Researcher: The target is a hydrolase with this sequence: MPSIEFDGDRIDYTVHGDGGSSSCVILLAGFTAPATSWRYQIPSLIQAGHCVIAVDLPGHGTAPAMPHGTTMQTRAELVHVLIEKLDLQGAAIIGGSMGGNTIWSYIDTYGTVRLRAAVVVDQTPRMLNAPEWAYGFYGYDQDAVDTFFADGIPSTGHGTPIWKRGMRLVRLLTAMGRVDRELSSPELALLNDHAKCDWRSTIRSCDLPVLFVAGSDSEFWPSAHAAAAAALAPNGASIVVPRAGHATNMERPHSVNKAVAGFLDSAS

The starting nanobody, numbered sequentially along its chain, is: QLQLVESGGGLVQAGGSLRLSCTASGSGYNLGWFRQGPGKEREFVAVIISRNGNAYYVDSVKGRFTISRDNAKNTLYLQMNSLKSEDTAVYYCAAMEDGVPYFQYWGKGTRVTVSS

Modeller: All the structures and outcomes here are computed predictions, untested by experiment.

Researcher: The first step is G99D. For predicted binding, is it an upgrade or a downgrade?

Modeller: A large predicted upgrade, and it becomes the incumbent, the design to beat. Binder Gly99 only grazes target Ser155, whereas aspartate hydrogen-bonds to it, which may anchor the binder's loop. Binder Phe34, Pro101 and Tyr102 also gain contacts with target Gly177, Arg165 and Val179, respectively.

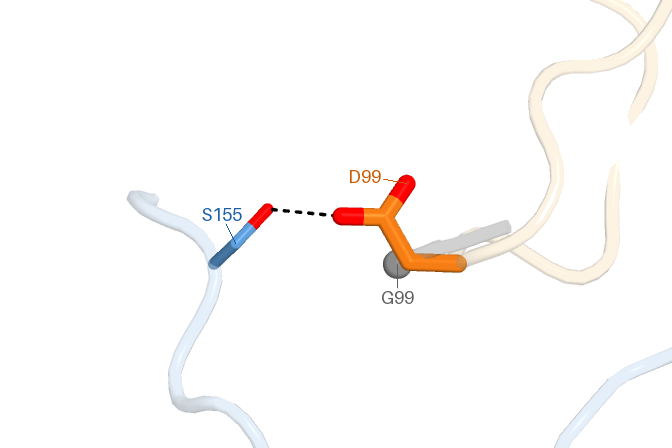
G99D beside target Ser155, with the old side chain gray, the new one orange and the target's residues blue. Throughout, dashed lines are the polar contacts of just the one model drawn; the text follows the consensus of the predictions, so the two can differ.

Researcher: Is predicted binding preserved with Y56N+Y102W+Q104E?

Modeller: No, it is predicted to fall sharply. Binder Tyr56 lies against target Gly166, Met167 and Val170, while the smaller asparagine reaches only Val170. The other two positions keep their partners. Lost aromatic packing is a plausible cause, though the mutations aren't separated.

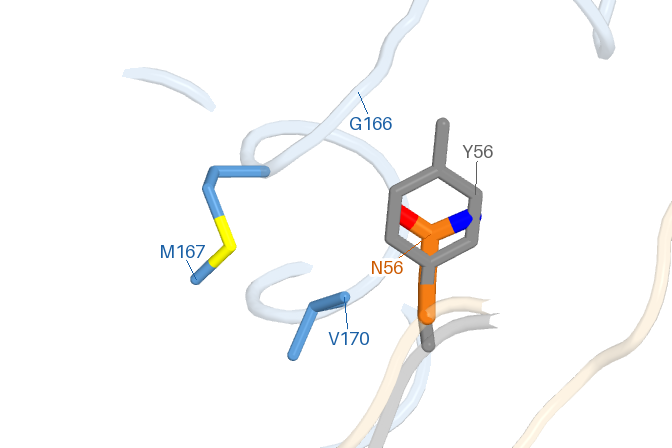
Y56N with target Gly166, Met167 and Val170.

Researcher: How would you describe the impact of F103H?

Modeller: Strongly negative, by the prediction. Binder Phe103 rests on Leu173 in a target helix, and with histidine the nanobody has no reliable placement. In this background, the more polar ring probably suits that leucine poorly.

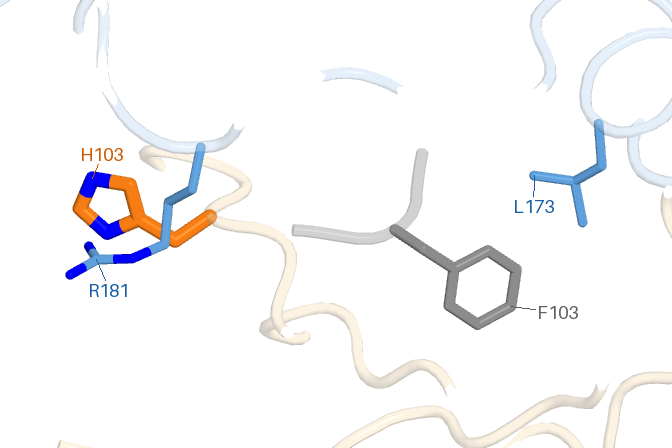
F103H laid onto the earlier design's pose, with target Leu173 and Arg181.

Researcher: Sort I49L+F103H+Q104K by its prediction: stronger binder, weaker binder or no change.

Modeller: A stronger predicted binder, and the new incumbent. Binder Leu49 keeps isoleucine's contact with target Trp163 and adds Ile162 and Leu169. Binder residue 103 leaves target Leu173 for Ile153, Val179 and Arg181. Where binder Gln104 simply touched target Arg181, lysine hydrogen-bonds to the backbone of target Gly177 and pairs backbone to backbone with Val179 and Arg181. F103H alone did badly, so its companions may allow an arrangement that accommodates it.

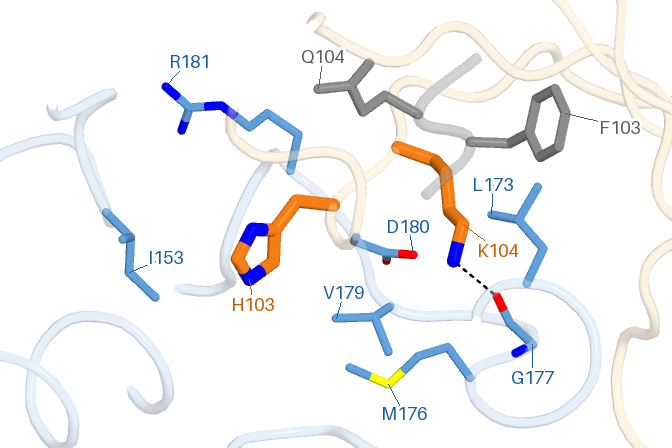
Q104K and F103H with target Ile153, Leu173, Gly177, Val179 and Arg181.

Researcher: Is V47F+R51F+E97S an upgrade or a downgrade?

Modeller: A large predicted downgrade. Binder Glu97 forms a salt bridge with target Arg181, which serine reduces to a hydrogen bond. The new phenylalanines keep the existing contacts with target Leu173 and Trp163, but binder Asp98 loses a backbone hydrogen bond with target Ile162. The missing charge pair may be part of the cost.

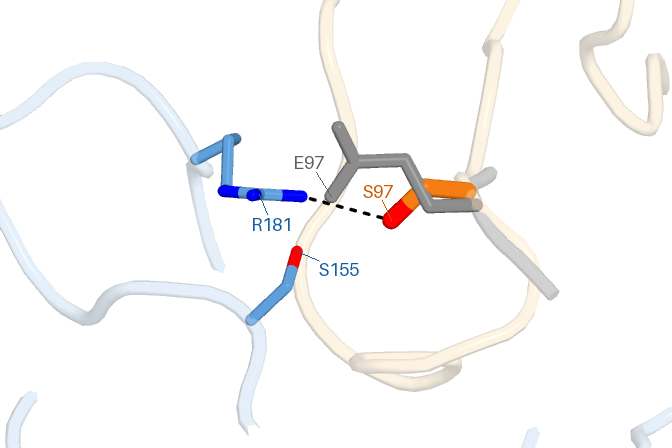
E97S with target Ser155 and Arg181.

Researcher: Does G28D preserve predicted binding?

Modeller: No, predicted binding is reduced. Neither glycine nor aspartate at binder position 28 touches the target consistently, and binder Pro101 even gains a contact with target Leu169. The contacts don't explain this loss.

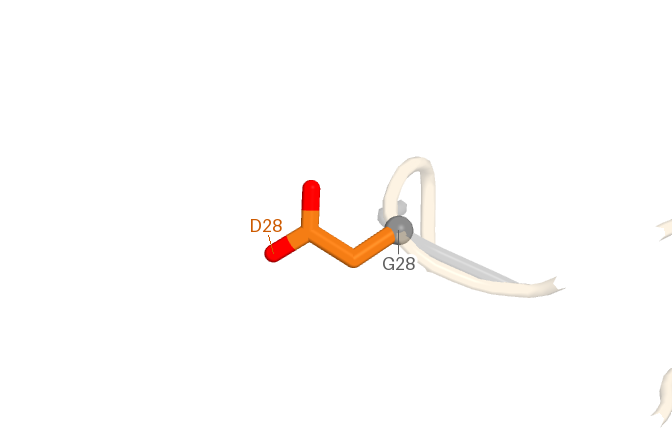
G28D, with no target residue near enough to draw.

Researcher: What is the impact of Y102R?

Modeller: The computed effect is strongly negative. In the incumbent, binder Tyr102 nestles among target Leu172, Met176, Glu219, Phe220, His246 and Ala247, hydrogen-bonding to Glu219 and the backbones of the last two. Arginine merely brushes target Val179 and Asp180. The pocket seems to suit an aromatic ring with a hydroxyl tip better than a flexible, charged chain.

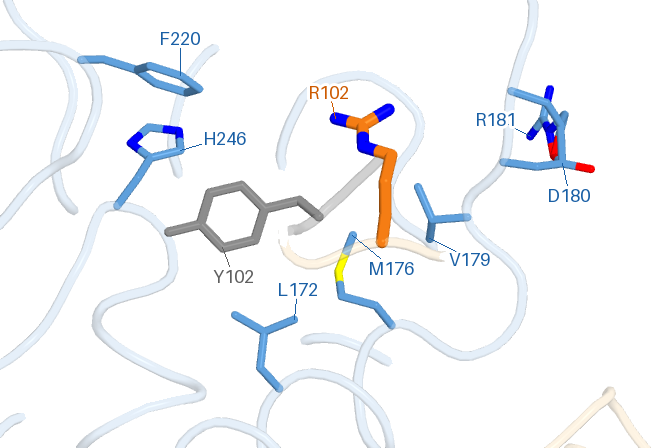
Y102R with target Leu172, Met176, Val179, Asp180, Phe220 and His246.

Researcher: Is R51L+Y102H+H103W predicted to be stronger, weaker or unchanged?

Modeller: Much weaker in the prediction, with no dependable pose. It alters three binder contact points together: Arg51 on target Trp163, Tyr102 in its pocket, and His103 against target Ile153, Val179 and Arg181. This step can't apportion the loss among them.

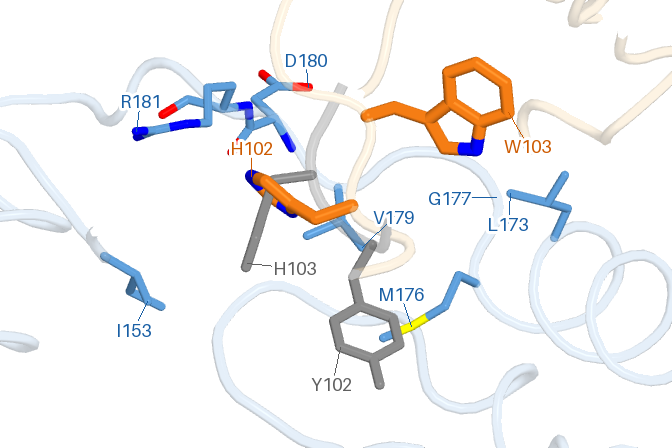
Y102H and H103W laid onto the earlier design's pose, with target Ile153, Leu173, Val179 and Arg181.

Researcher: Is N52G an upgrade or a downgrade?

Modeller: A large downgrade in modelled binding. Binder Asn52 only skims target Trp163, and glycine makes no lasting contact. Yet binder Leu49 loses target Leu169, and binder Lys104 loses its bond to target Gly177. Glycine's flexibility may loosen the loop and disturb the wider fit.

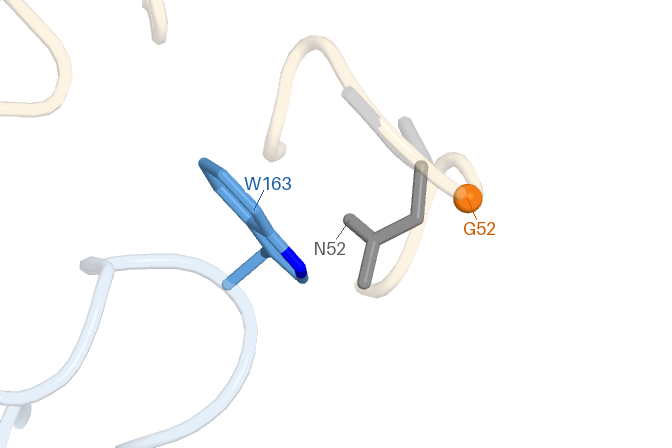
N52G beside target Trp163.

Researcher: Is predicted binding preserved with N30D+D98L+P101G?

Modeller: No, it is expected to drop steeply. All three original binder residues touch target Ile162. Afterwards, positions 30 and 101 have no stable partner, and binder Leu98 still touches Ile162 but lacks aspartate's backbone bond to it and its contact with target Trp163. Together they appear to loosen the hold on this helical patch.

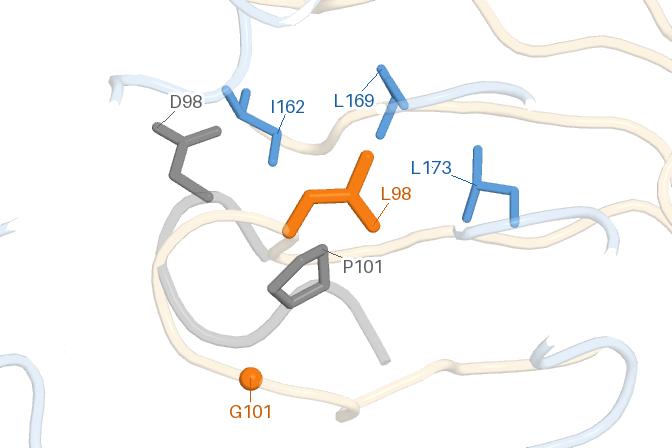
D98L and P101G with target Ile162, Leu169 and Leu173, the old binder laid onto the new pose.

Researcher: How would you describe the impact of H103F?

Modeller: Negative, as modelled. Restoring phenylalanine returns binder position 103 to target Leu173, away from Ile153, Val179 and Arg181. The pose shifts, and binder Asn30 loses target Ile162. Phenylalanine was the better residue earlier, so the preference seems to depend on the accompanying I49L+Q104K.

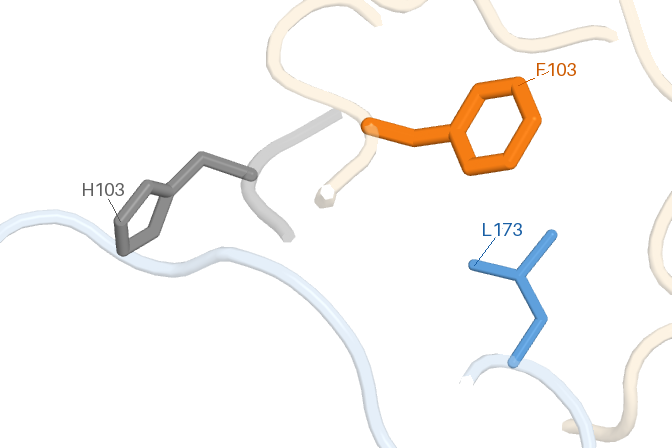
H103F with target Leu173, the old binder laid onto the new pose.

Researcher: Which predicted bin takes H103Q: stronger, weaker or no change?

Modeller: No real change in predicted binding, so the incumbent keeps His103. Glutamine retains target Arg181 but not Ile153 or Val179, while binder Tyr105 gains target Glu182. A polar side chain seems sufficient here, even without a ring.

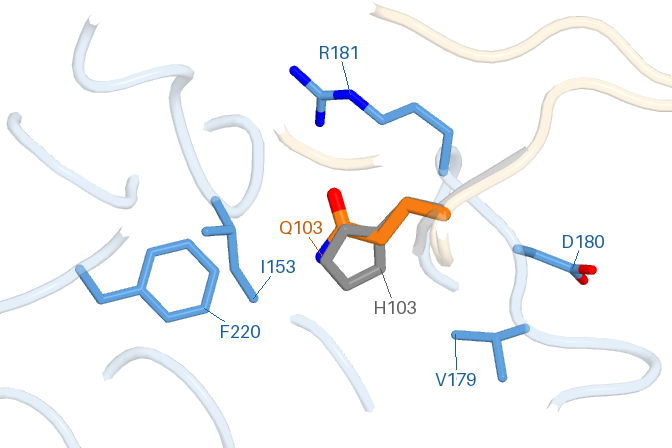
H103Q with target Ile153, Val179, Asp180, Arg181 and Phe220.

Researcher: Is L49F+V100S+H103F an upgrade or a downgrade?

Modeller: A large computed downgrade. Binder Phe49 has the same partners as leucine. Binder Val100 lies against target Phe220, whereas serine hardly reaches target Ile162, and binder Phe103 again turns to target Leu173. H103F is unfavorable alone, and losing the valine's hydrophobic contact may add to that.

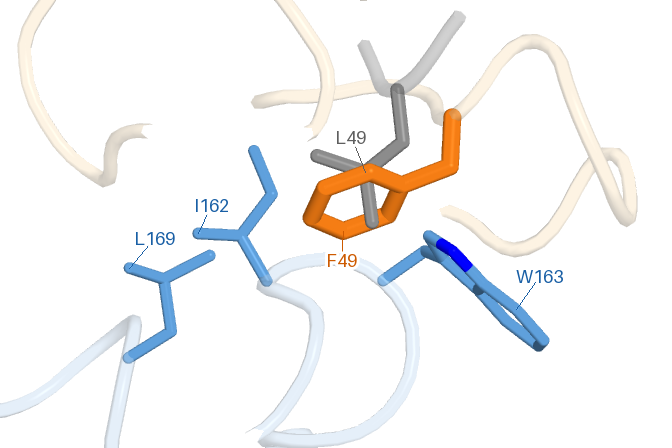
L49F with target Ile162, Trp163 and Leu169.

Researcher: Does Y56D+D98L+D99S preserve predicted binding?

Modeller: No, the prediction is far poorer, and the binder finds no convincing placement. The mutations replace binder Tyr56 on target Gly166, Met167 and Val170, binder Asp98 on target Ile162 and Trp163, and binder Asp99, which hydrogen-bonds to target Ser155 and the Gly157 backbone. A charge facing that nonpolar Tyr56 site could be costly, but it isn't isolated.

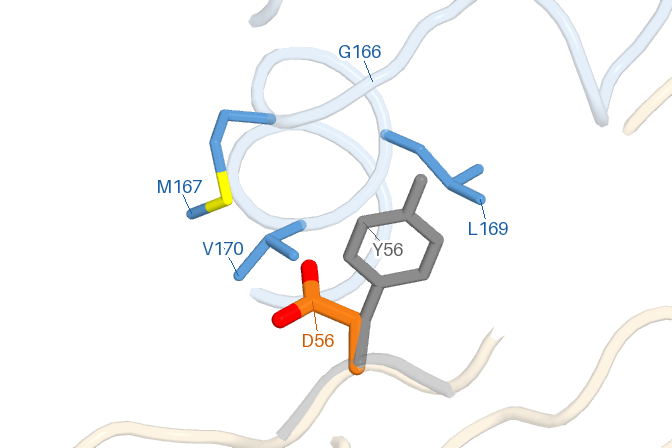
Y56D laid onto the earlier design's pose, with target Gly166, Met167, Leu169 and Val170.

Researcher: What impact does N52D+H103F+K104Q have?

Modeller: A strongly negative one on predicted binding. Binder position 52 still just grazes target Trp163, and binder Phe103 goes back to target Leu173. Binder Gln104 touches target Arg181 but lacks lysine's hydrogen bonds to the Gly177, Val179 and Arg181 backbones. Undoing that pairing with the target loop probably contributes.

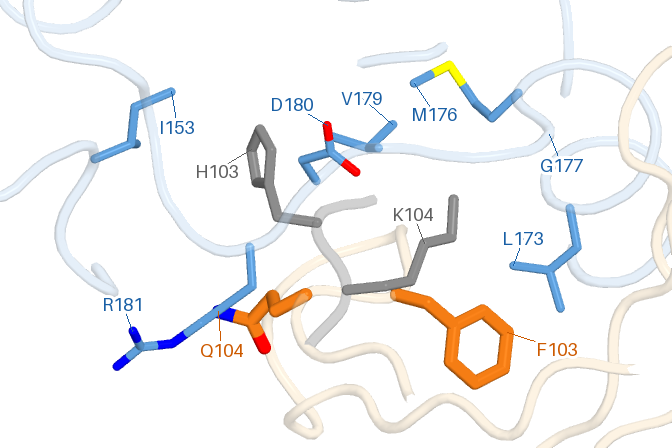
K104Q and H103F with target Ile153, Leu173, Gly177, Val179 and Arg181.

Researcher: Sort R51L by its prediction: stronger, weaker or no change.

Modeller: A much weaker predicted binder. Binder Arg51 lies against target Trp163, and with leucine no trustworthy pose emerges. Arginine can lay its positive charge over an aromatic ring, which may be what matters. That would also fit the poor showing of both earlier combinations that replaced it.

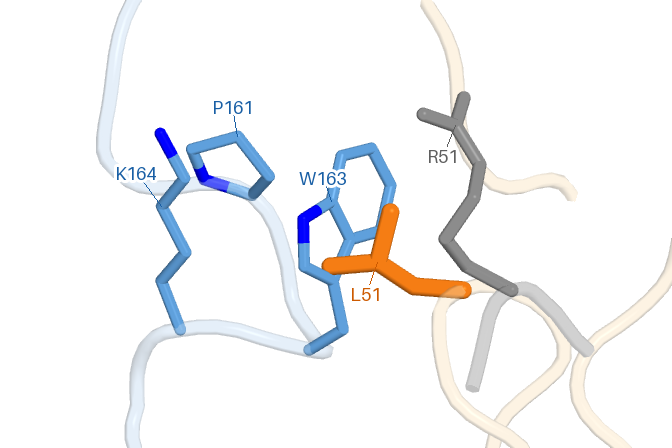
R51L laid onto the earlier design's pose, with target Pro161, Trp163 and Lys164.

Researcher: Is M96F+P101V+K104R an upgrade or a downgrade?

Modeller: A predicted upgrade, and it becomes the incumbent. Binder Phe96 keeps methionine's contact with target Leu173 and adds Ile162. Binder Val101 keeps target Ile162 and trades Arg165 for Leu172, while binder Arg104 retains lysine's hydrogen bonds. Fuller hydrophobic packing on the helices may outweigh losses such as the backbone bond of binder Asp98, though no single mutation can be credited.

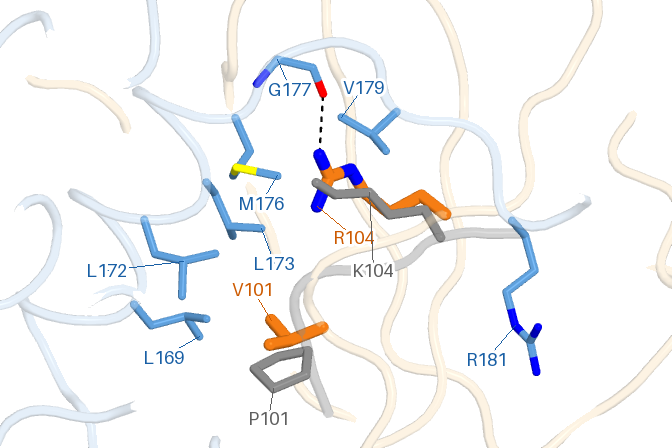
K104R and P101V with target Leu172, Leu173, Gly177, Val179 and Arg181.

Researcher: Which design is best overall?

Modeller: That incumbent, with I49L+M96F+G99D+P101V+F103H+Q104R relative to the start. It is predicted to bind far better than the starting nanobody, with a confidently modelled interface. Its sequence is: QLQLVESGGGLVQAGGSLRLSCTASGSGYNLGWFRQGPGKEREFVAVILSRNGNAYYVDSVKGRFTISRDNAKNTLYLQMNSLKSEDTAVYYCAAFEDDVVYHRYWGKGTRVTVSS

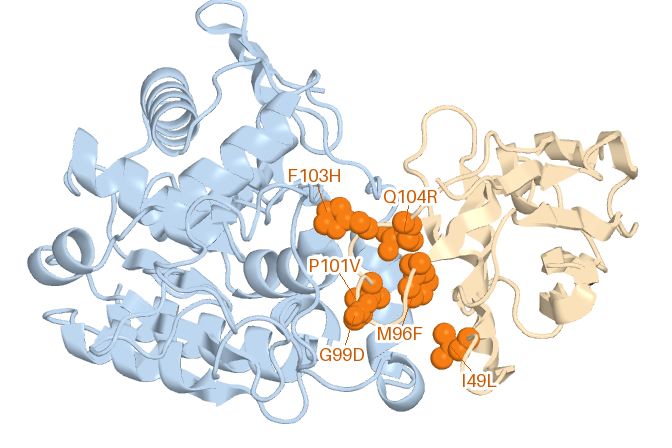
The final complex, with the target pale blue, the binder pale orange and side chains that differ from the start as orange spheres.

Researcher: What does this target want from a binder?

Modeller: The predictions favor hydrophobic cover for target Ile162, Trp163, Leu169, Val170, Leu172 and Leu173, supplied here by binder residues including Leu49, Tyr56, Phe96 and Val101. Single mutations give the clearest support to binder Arg51 against target Trp163, binder Asp99 bonding to target Ser155, and binder Tyr102 in the pocket around target Glu219 and Phe220.

Along the target loop from Gly177 to Arg181, the favored designs pair backbones through lysine or arginine at binder position 104 and keep the salt bridge from binder Glu97. With Leu49 and Lys104 in the binder, histidine or glutamine at 103 fares better than phenylalanine.

The predictions argue against leucine at binder position 51, arginine at 102, glycine at 52 and aspartate at 28. The last two warn that a position with little or no target contact isn't necessarily free to change.